Scientist: The target is the archaeal phosphocarrier protein HPr.

Target sequence: MERTVTVVPEDGLHARPAATFVDAASNFDAEITVEAVDGSRPPVAADSMLGVTGLGVHGGDEVTLTAEGPDAETALDALENVLSTPAGESDAA

Starting minibinder: SRERRERLGKIFAKLYALEIKYREARKAKDKKKAKETIDKIKKVMASDKELRSFAEKLEKKLKENPGKEDKVLKQVLKDLVLAMF

Structure prediction before any mutation:
């Protein structure tokens, strides 16, 4: 099961946004991978902090999430929400 | 700070390659290779002054949590990356 998502947080998948993403991915039984749409790097495990931060994904970039397992759809929904949610600083506009 | 970022980048690349090997060994249920890879991860962490304490943390947590090596490794690597940012 695949889903392409635009990374909304301005800093992309670094430091705190990456830790939030990795923690969310770790809550599911599905095997989840993430890959930058530009195809320059192989897919990485969504629950690997080294892998996720190593993708070099910035705000506005697209990623493809792939999940396999009993909770795959729920996992993709949760991770899409994480990637599509701006930091709390952007909720005023 | 650029020199530190470049040093950590090289170390992170080594650690990621070893994490991949660990995950492959776990998927293959190769307990011997999984253990050897954990030992290599500890050695890479110990080779750097800033990361040395994480090698000690990994060893301690593995001893305290037998049978949970996958979860322990993931948590220690996450803590390591966060601490370096």
């Amino acid at each position: 099961m695949e889903r392409t998502v635009t990374v909304v947080p301005e800093d992309g998948l670094h430091a705190r946004p990456a830790a939030t993403f990795v923690d969310a991915a770790s809550n599911f039984d599905a095997e989840i991978t993430v890959e930058a749409v530009d195809g320059s790097r192989p897919p990485v495990a969504a629950d690997s902090m080294l892998g996720v931060t190593g993708l070099g994904v910035h705000g506005g970039d697209e990623v493809t999430l792939t999940a396999e397992g009993p909770d795959a759809e729920t996992a993709l929904d949760a991770l899409e929400n994480v990637l599509s949610t701006p930091a709390g600083e952007s909720d005023a506009a | 700070s650029r020199e530190r970022r470049e040093r950590l980048g090289k170390i992170f690349a080594k650690l990621y390659a070893l994490e991949i090997k660990y995950r492959e060994a776990r998927k293959a249920k190769d307990k011997k290779k999984a253990k050897e890879t954990i030992d290599k991860i500890k050695k890479v962490m110990a080779s750097d002054k800033e990361l040395r304490s994480f090698a000690e943390k990994l060893e301690k947590k593995l001893k305290e949590n037998p049978g949970k090596e996958d979860k322990v490794l993931k948590q220690v690597l996450k803590d390591l990356v966060l601490a370096m940012f």

Colleague: Every structure and outcome here is computed by a model, not measured.

Scientist: The binder's E19, in helix 1, hydrogen-bonds to the target's S48. Briefly: E19T and predicted binding?

Colleague: Impairs it greatly. Threonine only grazes the target's L50 and is probably too short to reach S48. The starting design remains the parent.

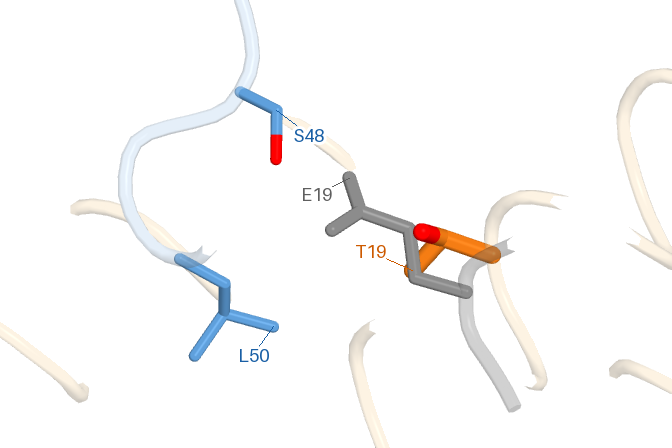
E19T near the target's S48 and L50, with the old side chain gray, the new one orange and target residues blue. Dashes in these pictures mark polar contacts in a single prediction; the description keeps to bonds found in a majority of the models.

Scientist: The binder's E56, in helix 3, has no stable contact with HPr. Could you tell me whether E56K improves affinity?

Colleague: No, predicted affinity is steady. Lysine doesn't engage the target either, so the parent stays.

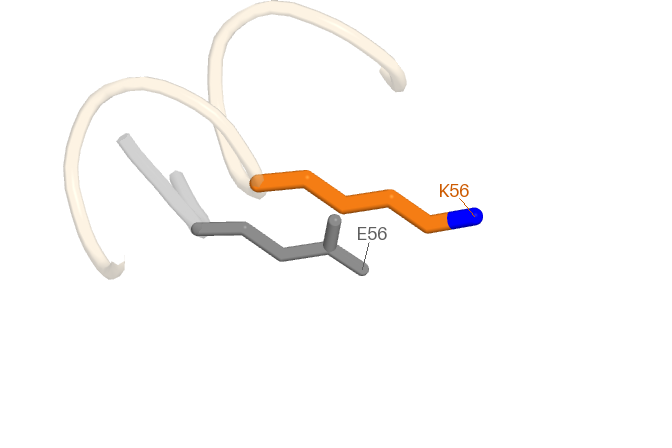
E56K, with no target residue close enough to draw.

Scientist: In binder helix 4, L77 rests against the target's L50. Is binding preserved, improved or reduced following L77F?

Colleague: Preserved, in the model. Phenylalanine also meets L50, though the binder's V81 loses touch with it. Either hydrophobic side chain seems to serve, and leucine stays.

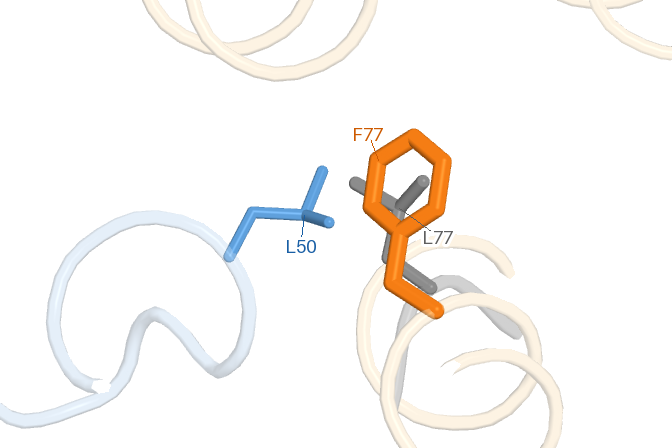
L77F beside the target's L50.

Scientist: Y16, in binder helix 1, lies against the target's V44, L50 and G51. Is binding worse or better with Y16I?

Colleague: Neither, as predicted. Isoleucine keeps only L50, and the binder's K78 loses some contact with the target's D23. However, the binder's E19 now meets L50, and its R23 meets the target's A45 and S48, which may compensate. Tyrosine stays.

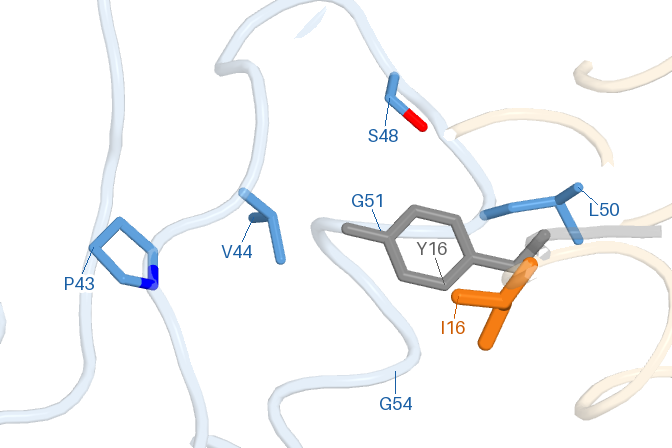
Y16I with the target's P43, V44, S48, L50, G51 and G54.

Scientist: K74, in binder helix 4, leans on the target's D47 and forms a salt bridge with it. What does K74N do?

Colleague: It has no real predicted effect. Asparagine hydrogen-bonds to D47 instead, so a positive charge seems optional here. The parent is unchanged.

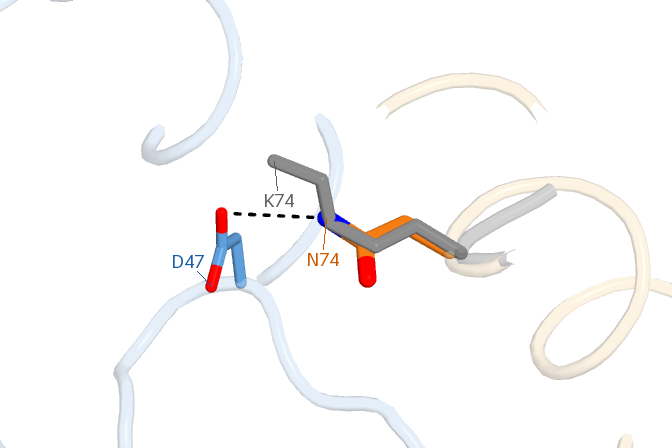
K74N beside the target's D47.

Scientist: Does K74L, putting a nonpolar residue in place of that same salt bridge, improve affinity?

Colleague: No, computed affinity holds level. Leucine only brushes D47, suggesting that even the hydrogen bond is dispensable. The parent keeps its lysine.

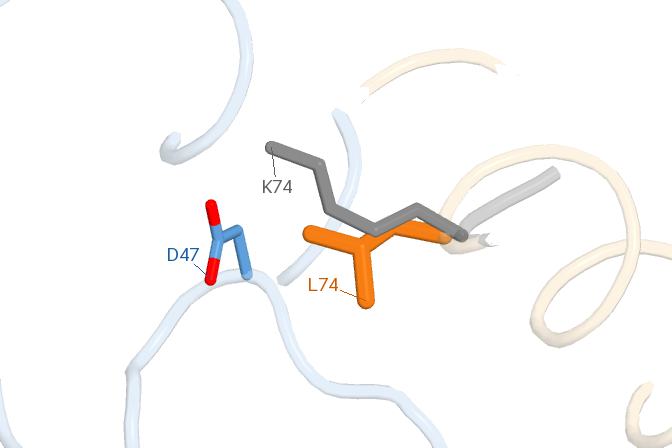
K74L near the target's D47.

Scientist: R23, in binder helix 1, also makes a salt bridge to the target's D47. How does binding fare following R23I?

Colleague: It is predicted to be reduced, so arginine stays. Short, uncharged isoleucine makes no lasting target contact. Of the two bridges to D47, this one appears to matter more.

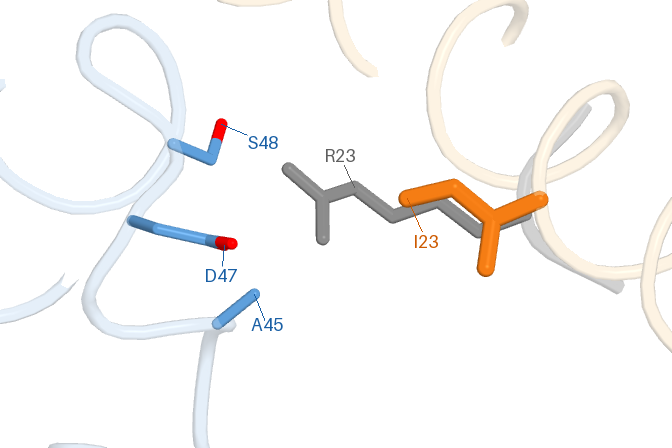
R23I with the target's A45, D47 and S48.

Scientist: V81, in binder helix 4, sits against the target's M49 and L50. Worse or better with V81I?

Colleague: Neither; modelled binding is unchanged. Isoleucine touches the same pair, so the extra carbon seems to fit without adding anything. Valine stays.

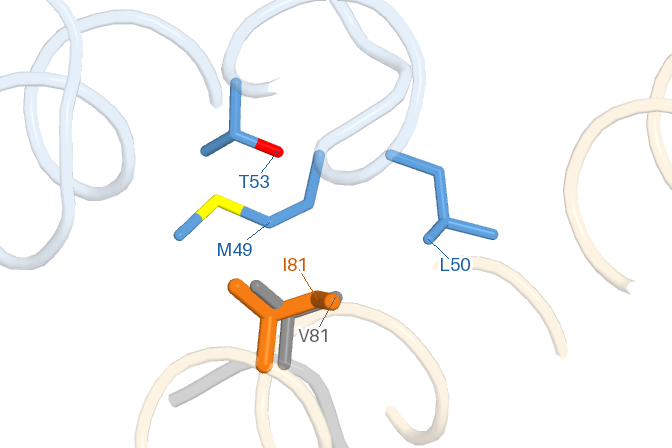
V81I with the target's M49, L50 and T53.

Scientist: E3, near the start of binder helix 1, doesn't engage HPr. Briefly: E3A and binding?

Colleague: No effect is predicted. Alanine is likewise out of contact, and the mutant isn't kept.

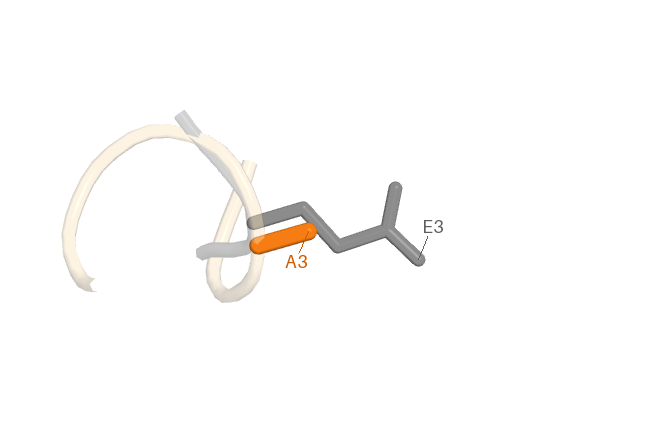
E3A, with no target residue in drawing range.

Scientist: F12, in binder helix 1, presses on the target's L50. Can you tell me whether F12Y improves affinity?

Colleague: Yes, predicted affinity improves, and this mutant becomes the parent. The ring still meets L50, while the added hydroxyl hydrogen-bonds to the target's backbone at L50 and G54. The binder's E19 also gains contact with L50, and its V81 with the target's T53. Tyrosine plausibly suits a spot where a hydrophobic side chain lies beside accessible backbone.

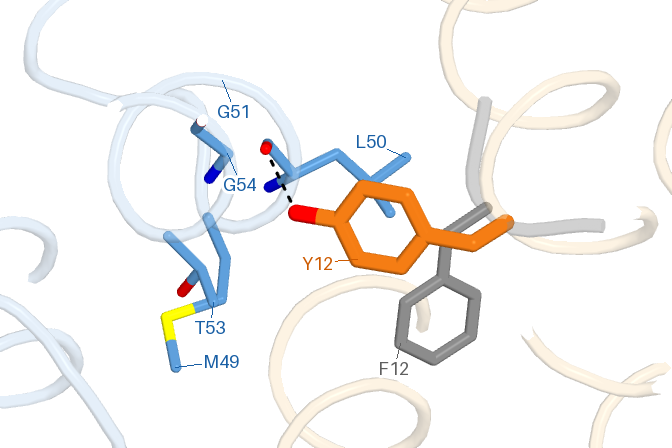
F12Y with the target's M49, L50, G51, T53 and G54.

Scientist: So the binder's Y12 now has both L50 contact and backbone hydrogen bonds. Is binding preserved, improved or reduced following Y12I?

Colleague: Reduced, the model says. Isoleucine still touches L50 but cannot make those bonds, and the binder's E19 and V81 both lose L50. The ring's reach, the hydroxyl or both may matter, and tyrosine stays.

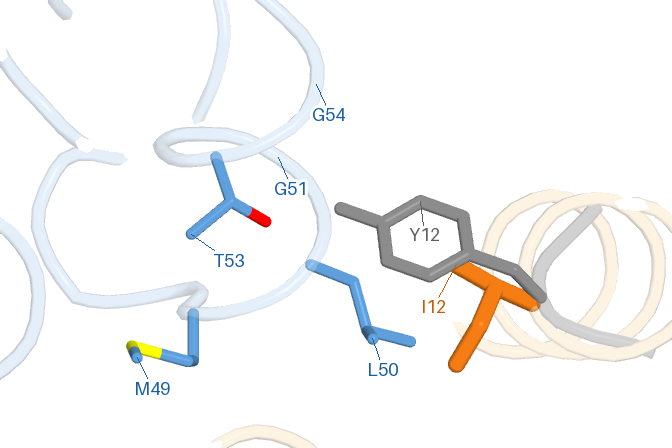
Y12I with the target's M49, L50, G51, T53 and G54.

Scientist: The binder's terminal F85 touches the target's A15 in the starting design, but has no consistent contact in this parent. Worse or better with F85S?

Colleague: Better, by prediction, so the parent now carries F12Y/F85S. Serine merely skims A15, while the binder's Y12 loses its backbone hydrogen bonds and its E19 loses L50. The contacts don't explain the gain.

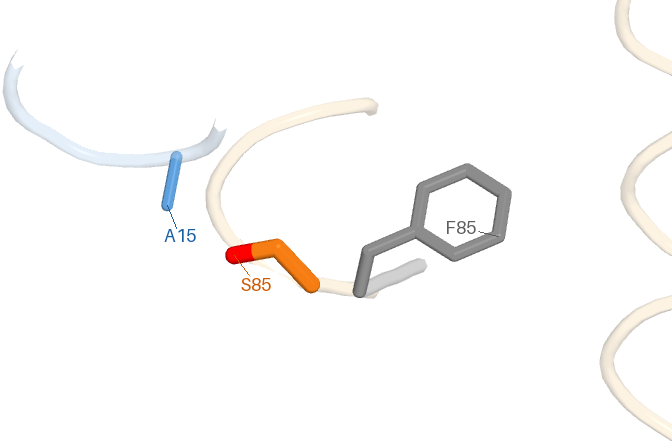
F85S near the target's A15.

Scientist: The binder's E19 still hydrogen-bonds to the target's S48. Briefly: E19F and binding?

Colleague: It severely impairs predicted binding, and the parent stands. The model cannot place this mutant reliably, so no new contacts can be read. With both threonine and phenylalanine faring so poorly, the site probably needs glutamate's combination of reach and polarity.

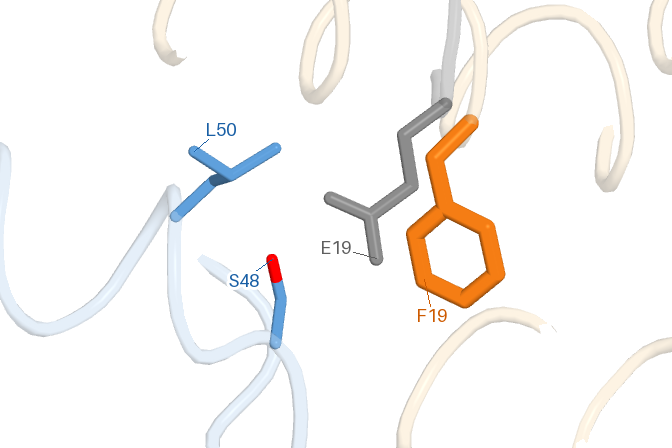
E19F laid onto the parent's pose, with the target's S48 and L50.

Scientist: L80, in binder helix 4, makes no regular contact with HPr. Does L80A improve affinity?

Colleague: No, expected affinity is about the same, so leucine stays. Alanine makes no contact either, but the binder's Y12 regains its backbone bonds to the target's L50 and G54 and adds one to T53. Their return brings no gain, which cautions against crediting them alone for tyrosine's advantage.

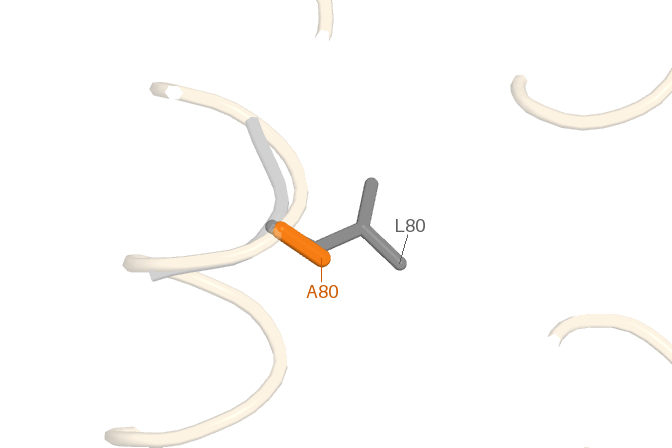
L80A, with no target residue near enough to show.

Scientist: Back to the binder's V81, against the target's M49 and L50. Is binding preserved, improved or reduced following V81Q?

Colleague: Reduced, in the prediction. Glutamine keeps both contacts and even hydrogen-bonds to the target's T53. Since isoleucine is tolerated, the likely cost is a polar amide against a hydrophobic patch. Valine stays.

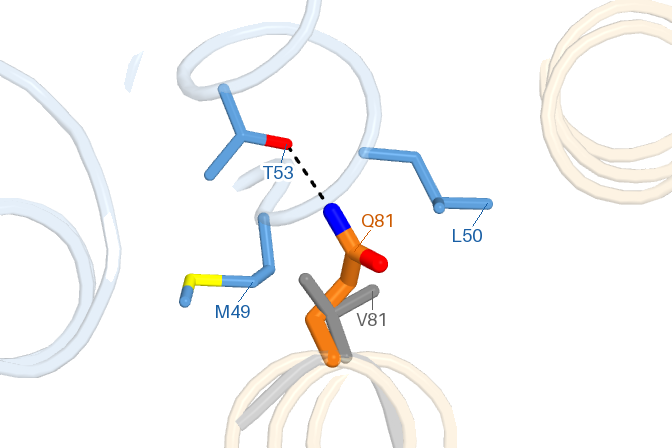
V81Q with the target's M49, L50 and T53.

Scientist: D70, in binder helix 4, has no settled target contact. Is binding worse or better with D70K?

Colleague: Neither, as computed. Lysine finds no partner on HPr, and the parent is retained.

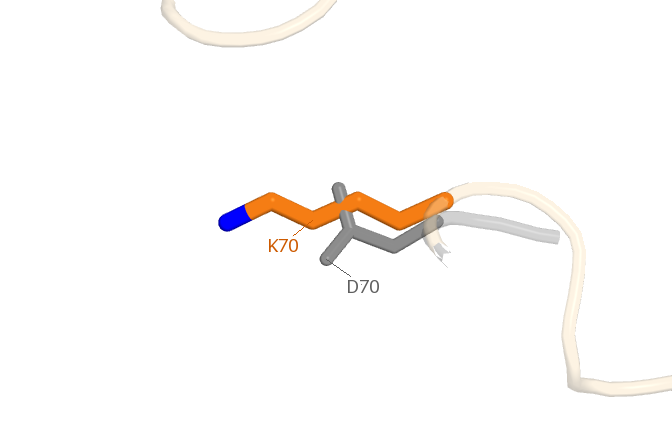
D70K, with no target residue close enough to draw.

Scientist: The binder's K74 still bridges to the target's D47. What about K74L in the present parent?

Colleague: Again, no effect is predicted. Leucine makes only glancing contact with D47, which the binder's R23 may hold well enough alone. The replacement isn't adopted.

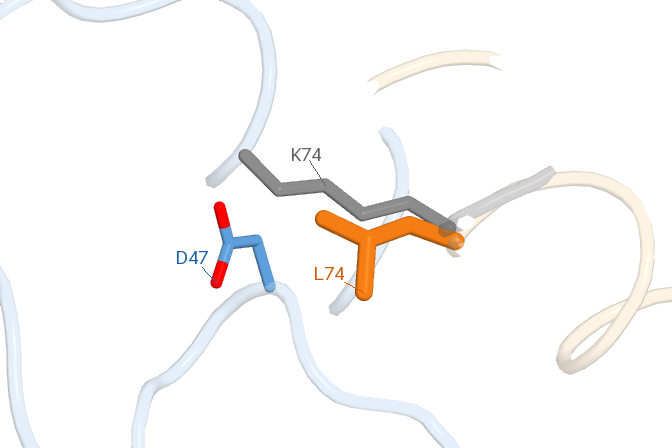
K74L in the F12Y/F85S parent, near the target's D47.

Scientist: D39, in binder helix 2, doesn't engage the target. Would D39K improve affinity?

Colleague: No, modelled affinity is steady. The reversed charge also stays out of contact, and aspartate remains.

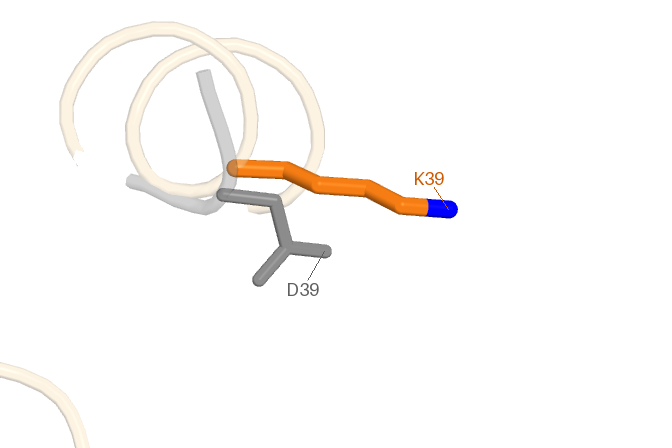
D39K, with no target residue in drawing range.

Scientist: E59, in binder helix 3, has no persistent contact with HPr. Is binding preserved, improved or reduced following E59K?

Colleague: Predicted binding is preserved. Lysine forms no contact either, so the parent stands.

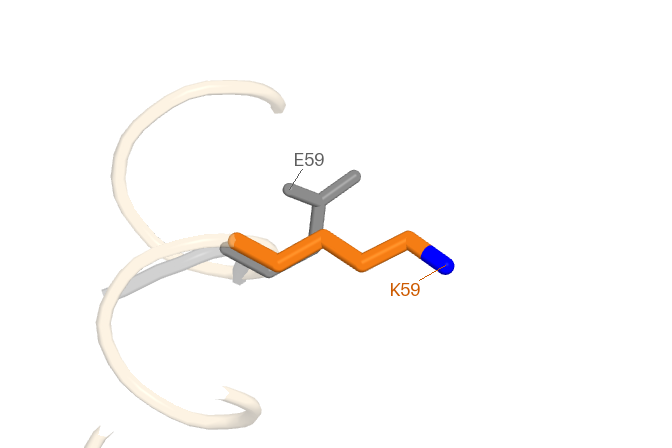
E59K, with no target residue near enough to show.

Scientist: Which design comes out best overall?

Colleague: F12Y/F85S, which has a confidently modelled interface and is predicted to bind far better than the starting design.

Its sequence: SRERRERLGKIYAKLYALEIKYREARKAKDKKKAKETIDKIKKVMASDKELRSFAEKLEKKLKENPGKEDKVLKQVLKDLVLAMS

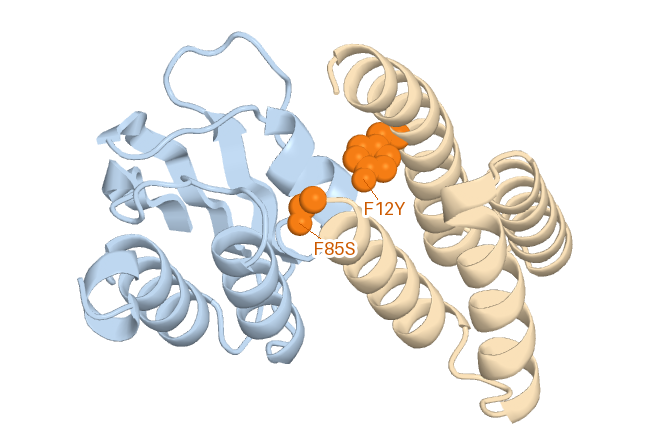
The final complex, with the target pale blue, the binder pale orange and the side chains that differ from the start as orange spheres.

Scientist: What does this target want from a binder?

Colleague: The predictions favor hydrophobic cover for the target's M49 and L50, supplied by binder helices 1 and 4. Y12, Y16, L77 and V81 all meet L50. Tyrosine does best of the residues tried at 12, whereas 16 accepts isoleucine, 77 phenylalanine and 81 isoleucine, each tested singly.

Beside that patch, they favor long polar side chains reaching into the target's loop: glutamate at binder position 19 for S48, and arginine at 23 for D47. The binder's K74 bridge is dispensable. Its K78 bridges to the target's D23, and its L82 meets the target's A15 and A19, but neither is tested by replacement.

At the binder's terminus, serine is favored over phenylalanine, for unclear reasons. The predictions argue against threonine or phenylalanine at 19, isoleucine at 12 or 23, and glutamine at 81, despite its extra hydrogen bond. Charge changes away from the interface offer no predicted benefit.